# A nanobody against a bacterial DUF3795 domain-containing protein

Target sequence: MEEKITLCGDNCLVCPRYNAKSDEELKKVAELWYRVGWRNTVVSNVEISCLGCSSHKQCTYRLVECIQEHNVNKCNQCRKYPCEKINHMLIRSEEYKRNCKIKCSHEEYSILEKAFFEKEINLAK

Starting nanobody, numbered sequentially along the chain: QVQLVESGGGLVQAEGSLRLSCLVSGDISNDFSGGWYRQAPGKQREFVARISDDGSTGYADSVRGRFTISKDNSKKTLYLQMGSLQPEDTAVYYCRLIEYQIYWGQGTQVTVSS

Computed backbone of the complex, before any changes:
């Protein structure tokens, strides 16, 4: 198993949230999510834990519903691709990427980039 | 107003090479993020390659190793060097920028004969 690519193009295999196992690791993830503005506070270890995007995921862009409606397995199989939903998602991803470059160490950013900021490449797979 | 103009397309024989250019005009950041898509007749538009503001690149599996994306920030120009071209690479190629919105060029035709 080389990759865990979600419908939105994220990579769970390298995601620090998905891979956090210990309480200390989960706390570091919660602190990072707060620092980059993905949470309003440093949330509890239970709240920050993650079982993966493919298991049971509420998606901001409702991609699970969209692929079912269009009778495809992935967005890149859709006749409208790249559609307005995908374009909006990619614009937001670039905004988050720029913010993370400012607020993260080089090591933190490298991990987040592979996990969250390669959506367009991953969506093409 | 941002505008993208592709050039460099044309007819080429299989195994040949082409270099596409995309000139960006208008008010964009010096470190723009760009990419290329393509669309063959009767097919959906598909991702080809991207280059990030920091210069990192990514490619669709079908072109990896044959195509190279690059940019020149000072000239606000995006390039796609296409090598080892095959008939299945025949398509209209579109350059695309992501800033605060998505910008597309008009496209340039690439035709690869067998």
């Amino acid at each position: 198993m080389e990759e865990k690519i979600t419908l939105c193009g994220d990579n769970c295999l390298v995601c620090p949230r998905y891979n956090a196992k210990s309480d200390e690791e989960l706390k570091k993830v919660a602190e990072l999510w707060y620092r980059v503005g993905w949470r309003n506070t440093v949330v509890s270890n239970v709240e920050i834990s993650c079982l993966g995007c493919s298991s049971h995921k509420q998606c901001t862009y409702r991609l699970v519903e969209c692929i079912q409606e269009h009778n495809v397995n992935k967005c890149n199989q859709c006749r409208k691709y790249p559609c307005e939903k995908i374009n909006h998602m990619l614009i937001r991803s670039e905004e988050y990427k720029r913010n993370c470059k400012i607020k993260c160490s080089h090591e933190e950013y490298s991990i987040l980039e592979k996990a969250f900021f390669e959506k367009e490449i991953n969506l093409a797979k | 107003q941002v505008q993208l103009v592709e050039s460099g397309g044309g007819l080429v024989q299989a195994e040949g090479s082409l270099r596409l250019s995309c000139l960006v005009s208008g008010d964009i950041s010096n470190d723009f993020s760009g990419g290329w898509y393509r669309q063959a007749p009767g097919k959906q538009r598909e991702f080809v390659a991207r280059i990030s503001d920091d210069g990192s690149t990514g490619y669709a599996d079908s072109v990896r190793g044959r195509f190279t994306i690059s940019k020149d920030n000072s000239k606000k120009t995006l390039y796609l060097q296409m090598g080892s071209l095959q008939p299945e690479d025949t398509a209209v190629y579109y350059c695309r920028l992501i800033e605060y919105q998505i910008y597309w060029g008009q496209g340039t035709q690439v035709t690869v004969s067998s």

All structures and all changes in binding described here came from computation, not measurement.

## CDR3 and the loops beside it

The first mutant combined R96→Q and I98→T in the binder's CDR3. R96 had formed a salt bridge with target E120, and I98 had rested against target L90, I91 and E94. Predicted binding was much weaker, and the starting design remained the running best. The mutant had no reliable modelled pose. Losing a charge pair and a hydrophobic contact together was probably too costly, though the shares of the two swaps could not be separated.

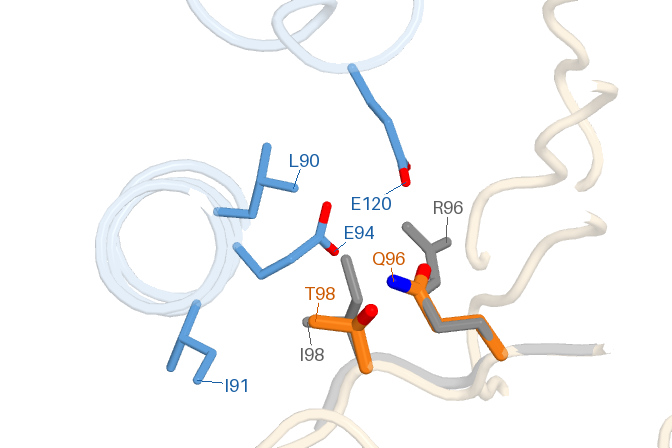
R96→Q and I98→T laid onto the earlier pose near target L90, I91, E94 and E120, with old side chains gray, new ones orange and target residues blue. The close-ups each come from a single predicted structure, whose polar contacts are dashed; the text goes by what most predictions agree on, which may be fewer bonds.

D53→E lengthened a CDR2 side chain that had paired with target K97 and K101. Predicted binding hardly moved, and the swap was not kept. Glutamate held the bridge to K101, lost the one to K97 and came near the like-charged target E94. The extra reach apparently offered nothing.

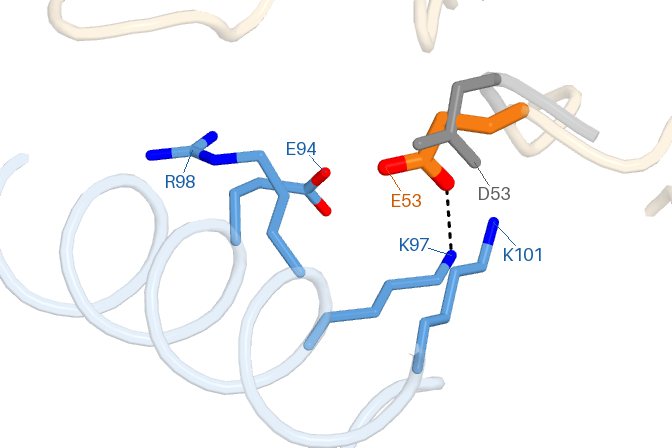
D53→E with target E94, K97, R98 and K101.

Next came S33→Y in CDR1 with Q101→V in CDR3, where the old residues had only grazed target E94 and I91, respectively. The pair was expected to hurt badly and was dropped. No dependable pose emerged. Tyrosine may have been too bulky for the space beside E94, but the valine could also have contributed.

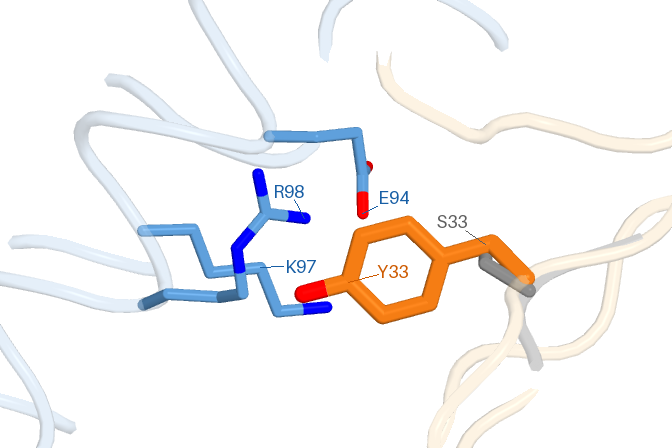
S33→Y laid onto the earlier pose, with target E94, K97 and R98.

## CDR1 and CDR2

D31→I replaced a CDR1 aspartate that had no lasting contact with the target. Predicted binding was stronger, and this mutant became the running best. The isoleucine only brushed target R98, but other contacts shifted. Binder S33 settled against target E94, and framework Q44 gained a hydrogen bond to the backbone of target Q77 and contact with C78, while binder D53 lost its bridge to K97. The benefit may have come from a small adjustment of the whole pose.

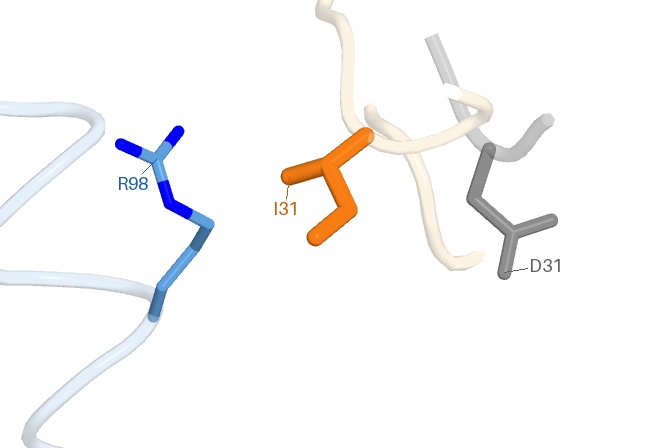
D31→I beside target R98, with the old binder laid onto the new pose.

In CDR2, Y59→V removed a ring that had lightly touched target I121. The prediction was essentially unchanged, so tyrosine stayed. Valine made the same faint contact, suggesting that the ring added little.

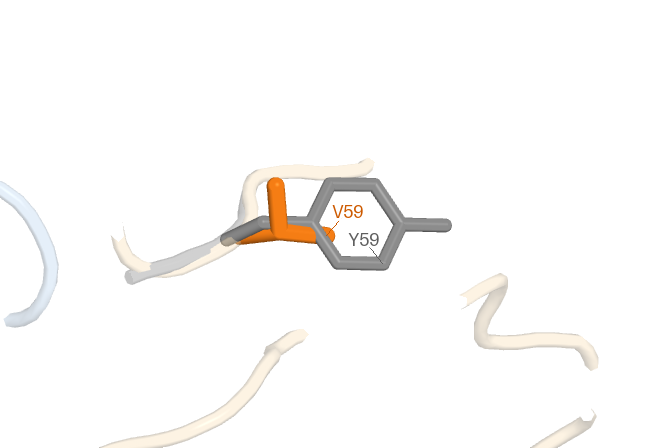
Y59→V, with no target residue close enough to be drawn.

D53→Q and S56→T were tried together in CDR2. D53 had bridged to target K101, and S56 had skimmed target K97 and E113. This mutant had weaker predicted binding and was set aside. Q53 lay against target R98 with no salt bridge, and T56 retained only the light touch on E113. Since glutamate had been tolerated at 53, losing the negative charge beside a basic patch was a plausible cause, although the swap at 56 was not tested alone.

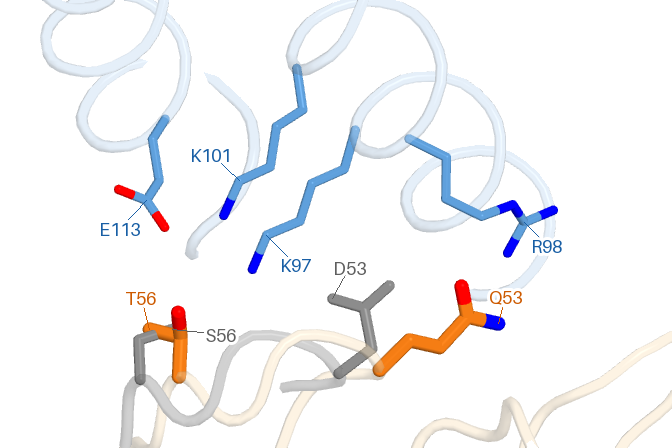
D53→Q and S56→T with target K97, R98, K101 and E113.

The next mutant paired F32→Y with S33→T in CDR1. F32 had made no persistent target contact, while S33 lay against target E94. Together the swaps were expected to help, and both entered the running best. Y32 still made no regular contact, but T33 added a hydrogen bond to E94 while staying packed against it. Threonine's methyl group may have helped hold its hydroxyl toward the carboxylate, though a contribution from Y32 could not be excluded.

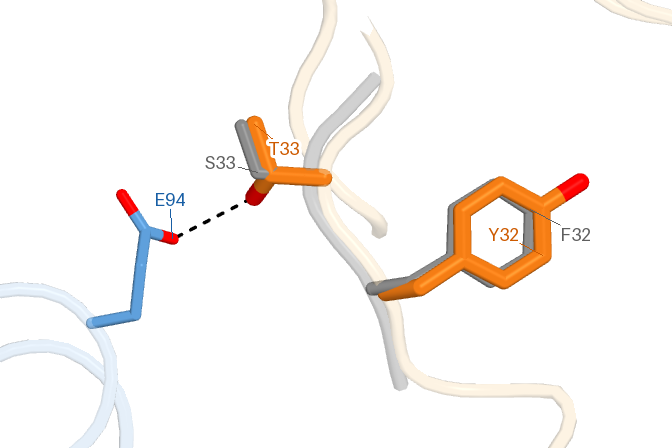
F32→Y and S33→T with target E94.

## Around target I91 and I121

G58→V in CDR2 was combined with I102→W in CDR3. G58 had sat at the fringe of target I121, and I102 had nestled against target N87 and I91. Predicted binding fell sharply, leaving the running best in place. The complex could not be modelled with confidence. Both swaps added bulk, so either the tryptophan or the valine may have crowded the interface.

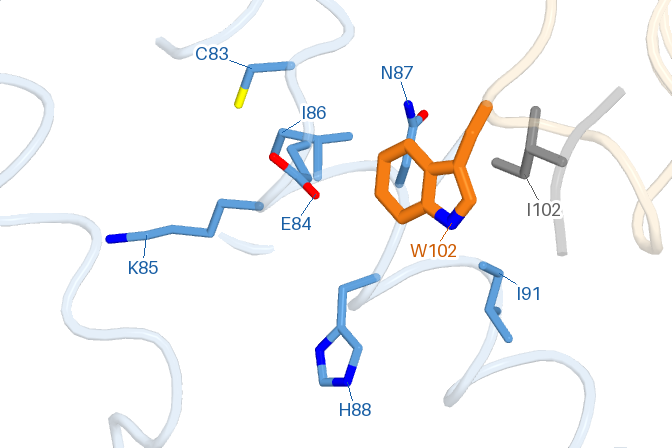
I102→W laid onto the earlier pose, with target C83, E84, K85, I86, N87, H88 and I91.

R50→P and I98→P put prolines into CDR2 and CDR3. R50 had bridged target E94 and E120 and leaned on E120 and I121, despite lying near the positive K97. I98 had contacted target I91 and E94. The result was far weaker predicted binding, and neither swap was kept. No trustworthy pose was found. Proline could not replace the arginine's salt bridges, and its rigid ring and missing backbone NH may have distorted either site.

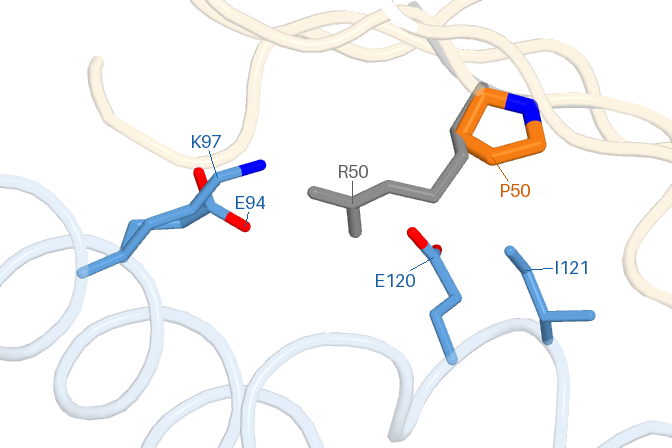
R50→P laid onto the earlier pose, with target E94, K97, E120 and I121.

E99→D shortened a CDR3 residue that had just reached target I91. It made no clear difference to predicted binding and was not adopted. Aspartate grazed target I91 and R98 without forming a salt bridge, so the length of this acid seemed unimportant.

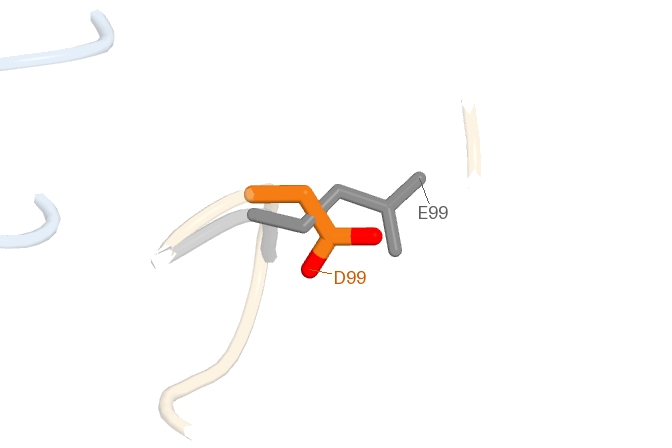
E99→D, with no target residue near enough to be shown.

Y59→I returned to the CDR2 tyrosine at the edge of target I121. Again predicted binding stayed level, and tyrosine was retained. Isoleucine made no sustained contact, which, with the valine result, suggested that position 59 contributed little.

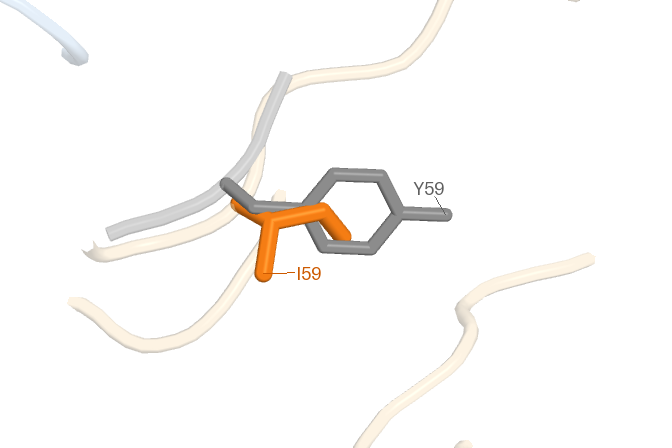
Y59→I, with no target residue within drawing distance.

E99→A and Y100→K changed neighbouring CDR3 residues, each in only glancing contact with target I91. Predicted binding strengthened, and the pair was carried into the running best. Both new residues still only grazed I91. Elsewhere, binder D53 gained a salt bridge to target R98, and binder Q44 lost its hydrogen bond to the backbone of target N76. The local contacts did not explain the gain; a change in the loop's charge or shape may have acted indirectly.

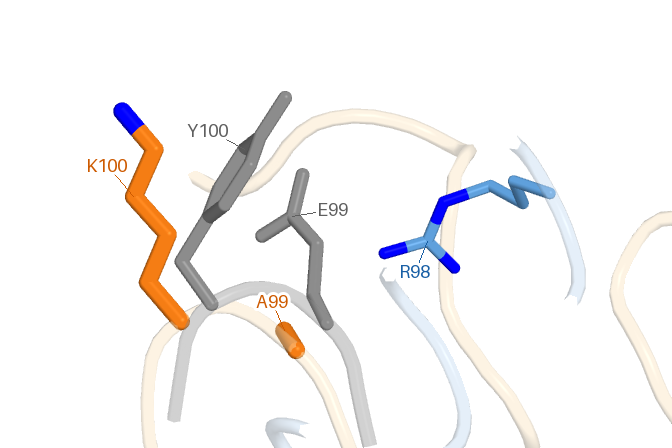
E99→A and Y100→K with target R98.

## Along the target's N87 to K101 stretch

Q101→R was tried with I102→V in CDR3. Q101 had lightly touched target I91, and I102 had sat against target N87 and I91. The pair was expected neither to help nor to hurt, and was left out. R101 remained peripheral and V102 kept the isoleucine's partners, although binder I98 lost contact with target E94. A slightly smaller aliphatic residue appeared adequate at 102.

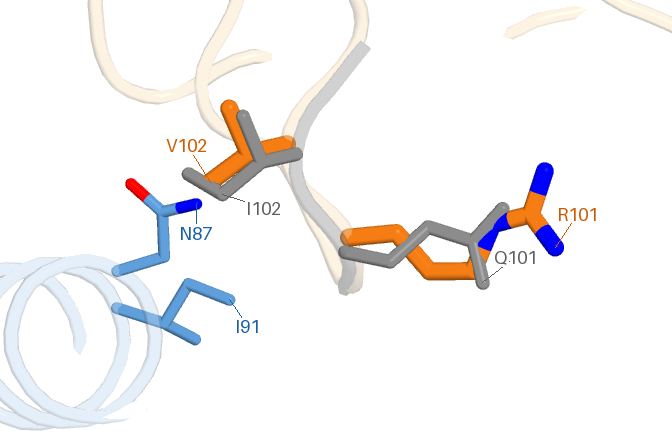
Q101→R and I102→V with target N87 and I91.

Another mutant joined S52→D in CDR2 to Q101→K in CDR3. S52 had hydrogen-bonded to target K97, while Q101 had brushed target I91. Predicted binding was about the same, so the running best stood. D52 formed salt bridges with target K97 and K101, binder D53 also paired with target K101, and the new CDR3 lysine stayed marginal. Binder Q44 lost its hydrogen bond to the backbone of target Q77. The new charge pairs may have been offset by that loss or by the cost of stripping water from charged groups.

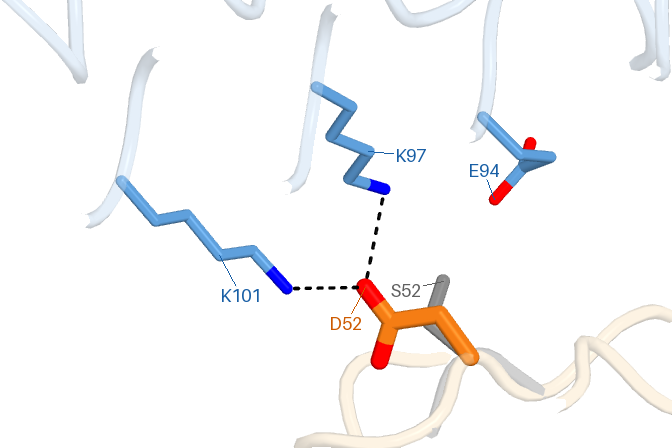
S52→D with target E94, K97 and K101.

T33→H altered the CDR1 residue that lay against target E94 and hydrogen-bonded to it. This swap was expected to hurt, and threonine was kept. Histidine preserved both interactions, but binder R50 lost its bridge to target E120, binder I98 came away from E94, and binder D54 moved near the like-charged target E113. In keeping with the tyrosine mutant, a ring here probably took up too much room and disturbed contacts elsewhere.

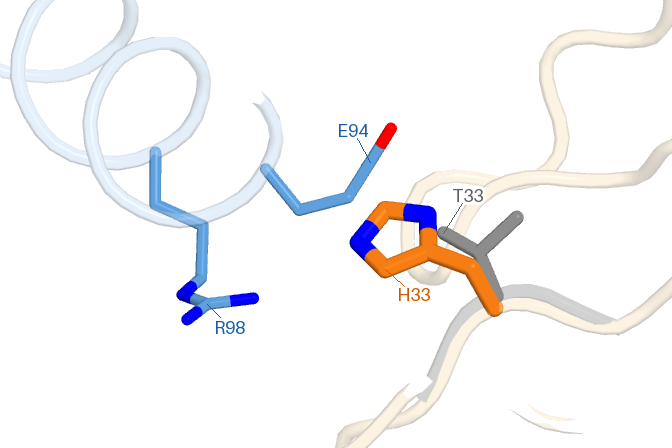
T33→H with target E94 and R98.

R96→S and I102→L were combined in CDR3, where R96 had paired with target E120 and I102 had contacted target N87 and I91. Predicted binding weakened, and the mutant was discarded. S96 made no stable contact, whereas L102 kept the same partners. Binder R45 gained contact with target P82, and binder D53 lost its bridge to target R98. The missing bridge to E120 seemed the likelier cause, though neither swap at 96 had been tested by itself.

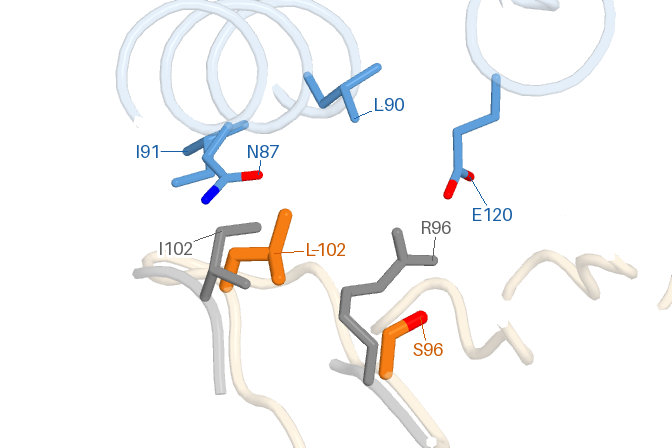
R96→S and I102→L with target N87, L90, I91 and E120.

## The whole interface

The best design overall carried D31→I, F32→Y, S33→T, E99→A and Y100→K. Its predicted binding was much stronger than that of the starting nanobody, and its interface was modelled with confidence.

Its sequence: QVQLVESGGGLVQAEGSLRLSCLVSGDISNIYTGGWYRQAPGKQREFVARISDDGSTGYADSVRGRFTISKDNSKKTLYLQMGSLQPEDTAVYYCRLIAKQIYWGQGTQVTVSS

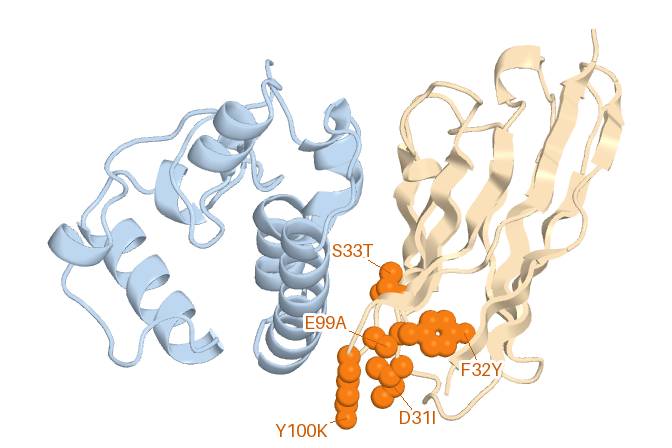
The whole final complex, with the target pale blue, the binder pale orange and side chains that differ from the start as orange spheres.

The predictions favored keeping arginines at binder positions 50 and 96 against target E120, with R50 also reaching E94. They favored medium-sized aliphatic residues at 98 and 102, covering target N87, L90 and I91, and a small hydrogen-bonding residue such as threonine at 33, facing E94. The basic patch of target K97, R98 and K101 was met by binder S52, D53, D54 and S56, and an acid appeared preferable at 53.

Framework residues also carried the modelled interface, although none was varied. Binder Y37 and W104 lay against target P82, Y37 hydrogen-bonded to E120, F47 covered E120, I121 and A124, and Q44 reached Q77 and R79. At the rim, the predictions favored isoleucine at binder position 31, beside target R98, and the A99 and K100 pair, while the choice at 59 mattered little.

Adding another acid at 52 brought no predicted gain. The predictions argued against a ring at 33 and, with less certainty because these swaps came in pairs, against removing either arginine, putting threonine or proline at 98, or adding bulk at 58 and 102.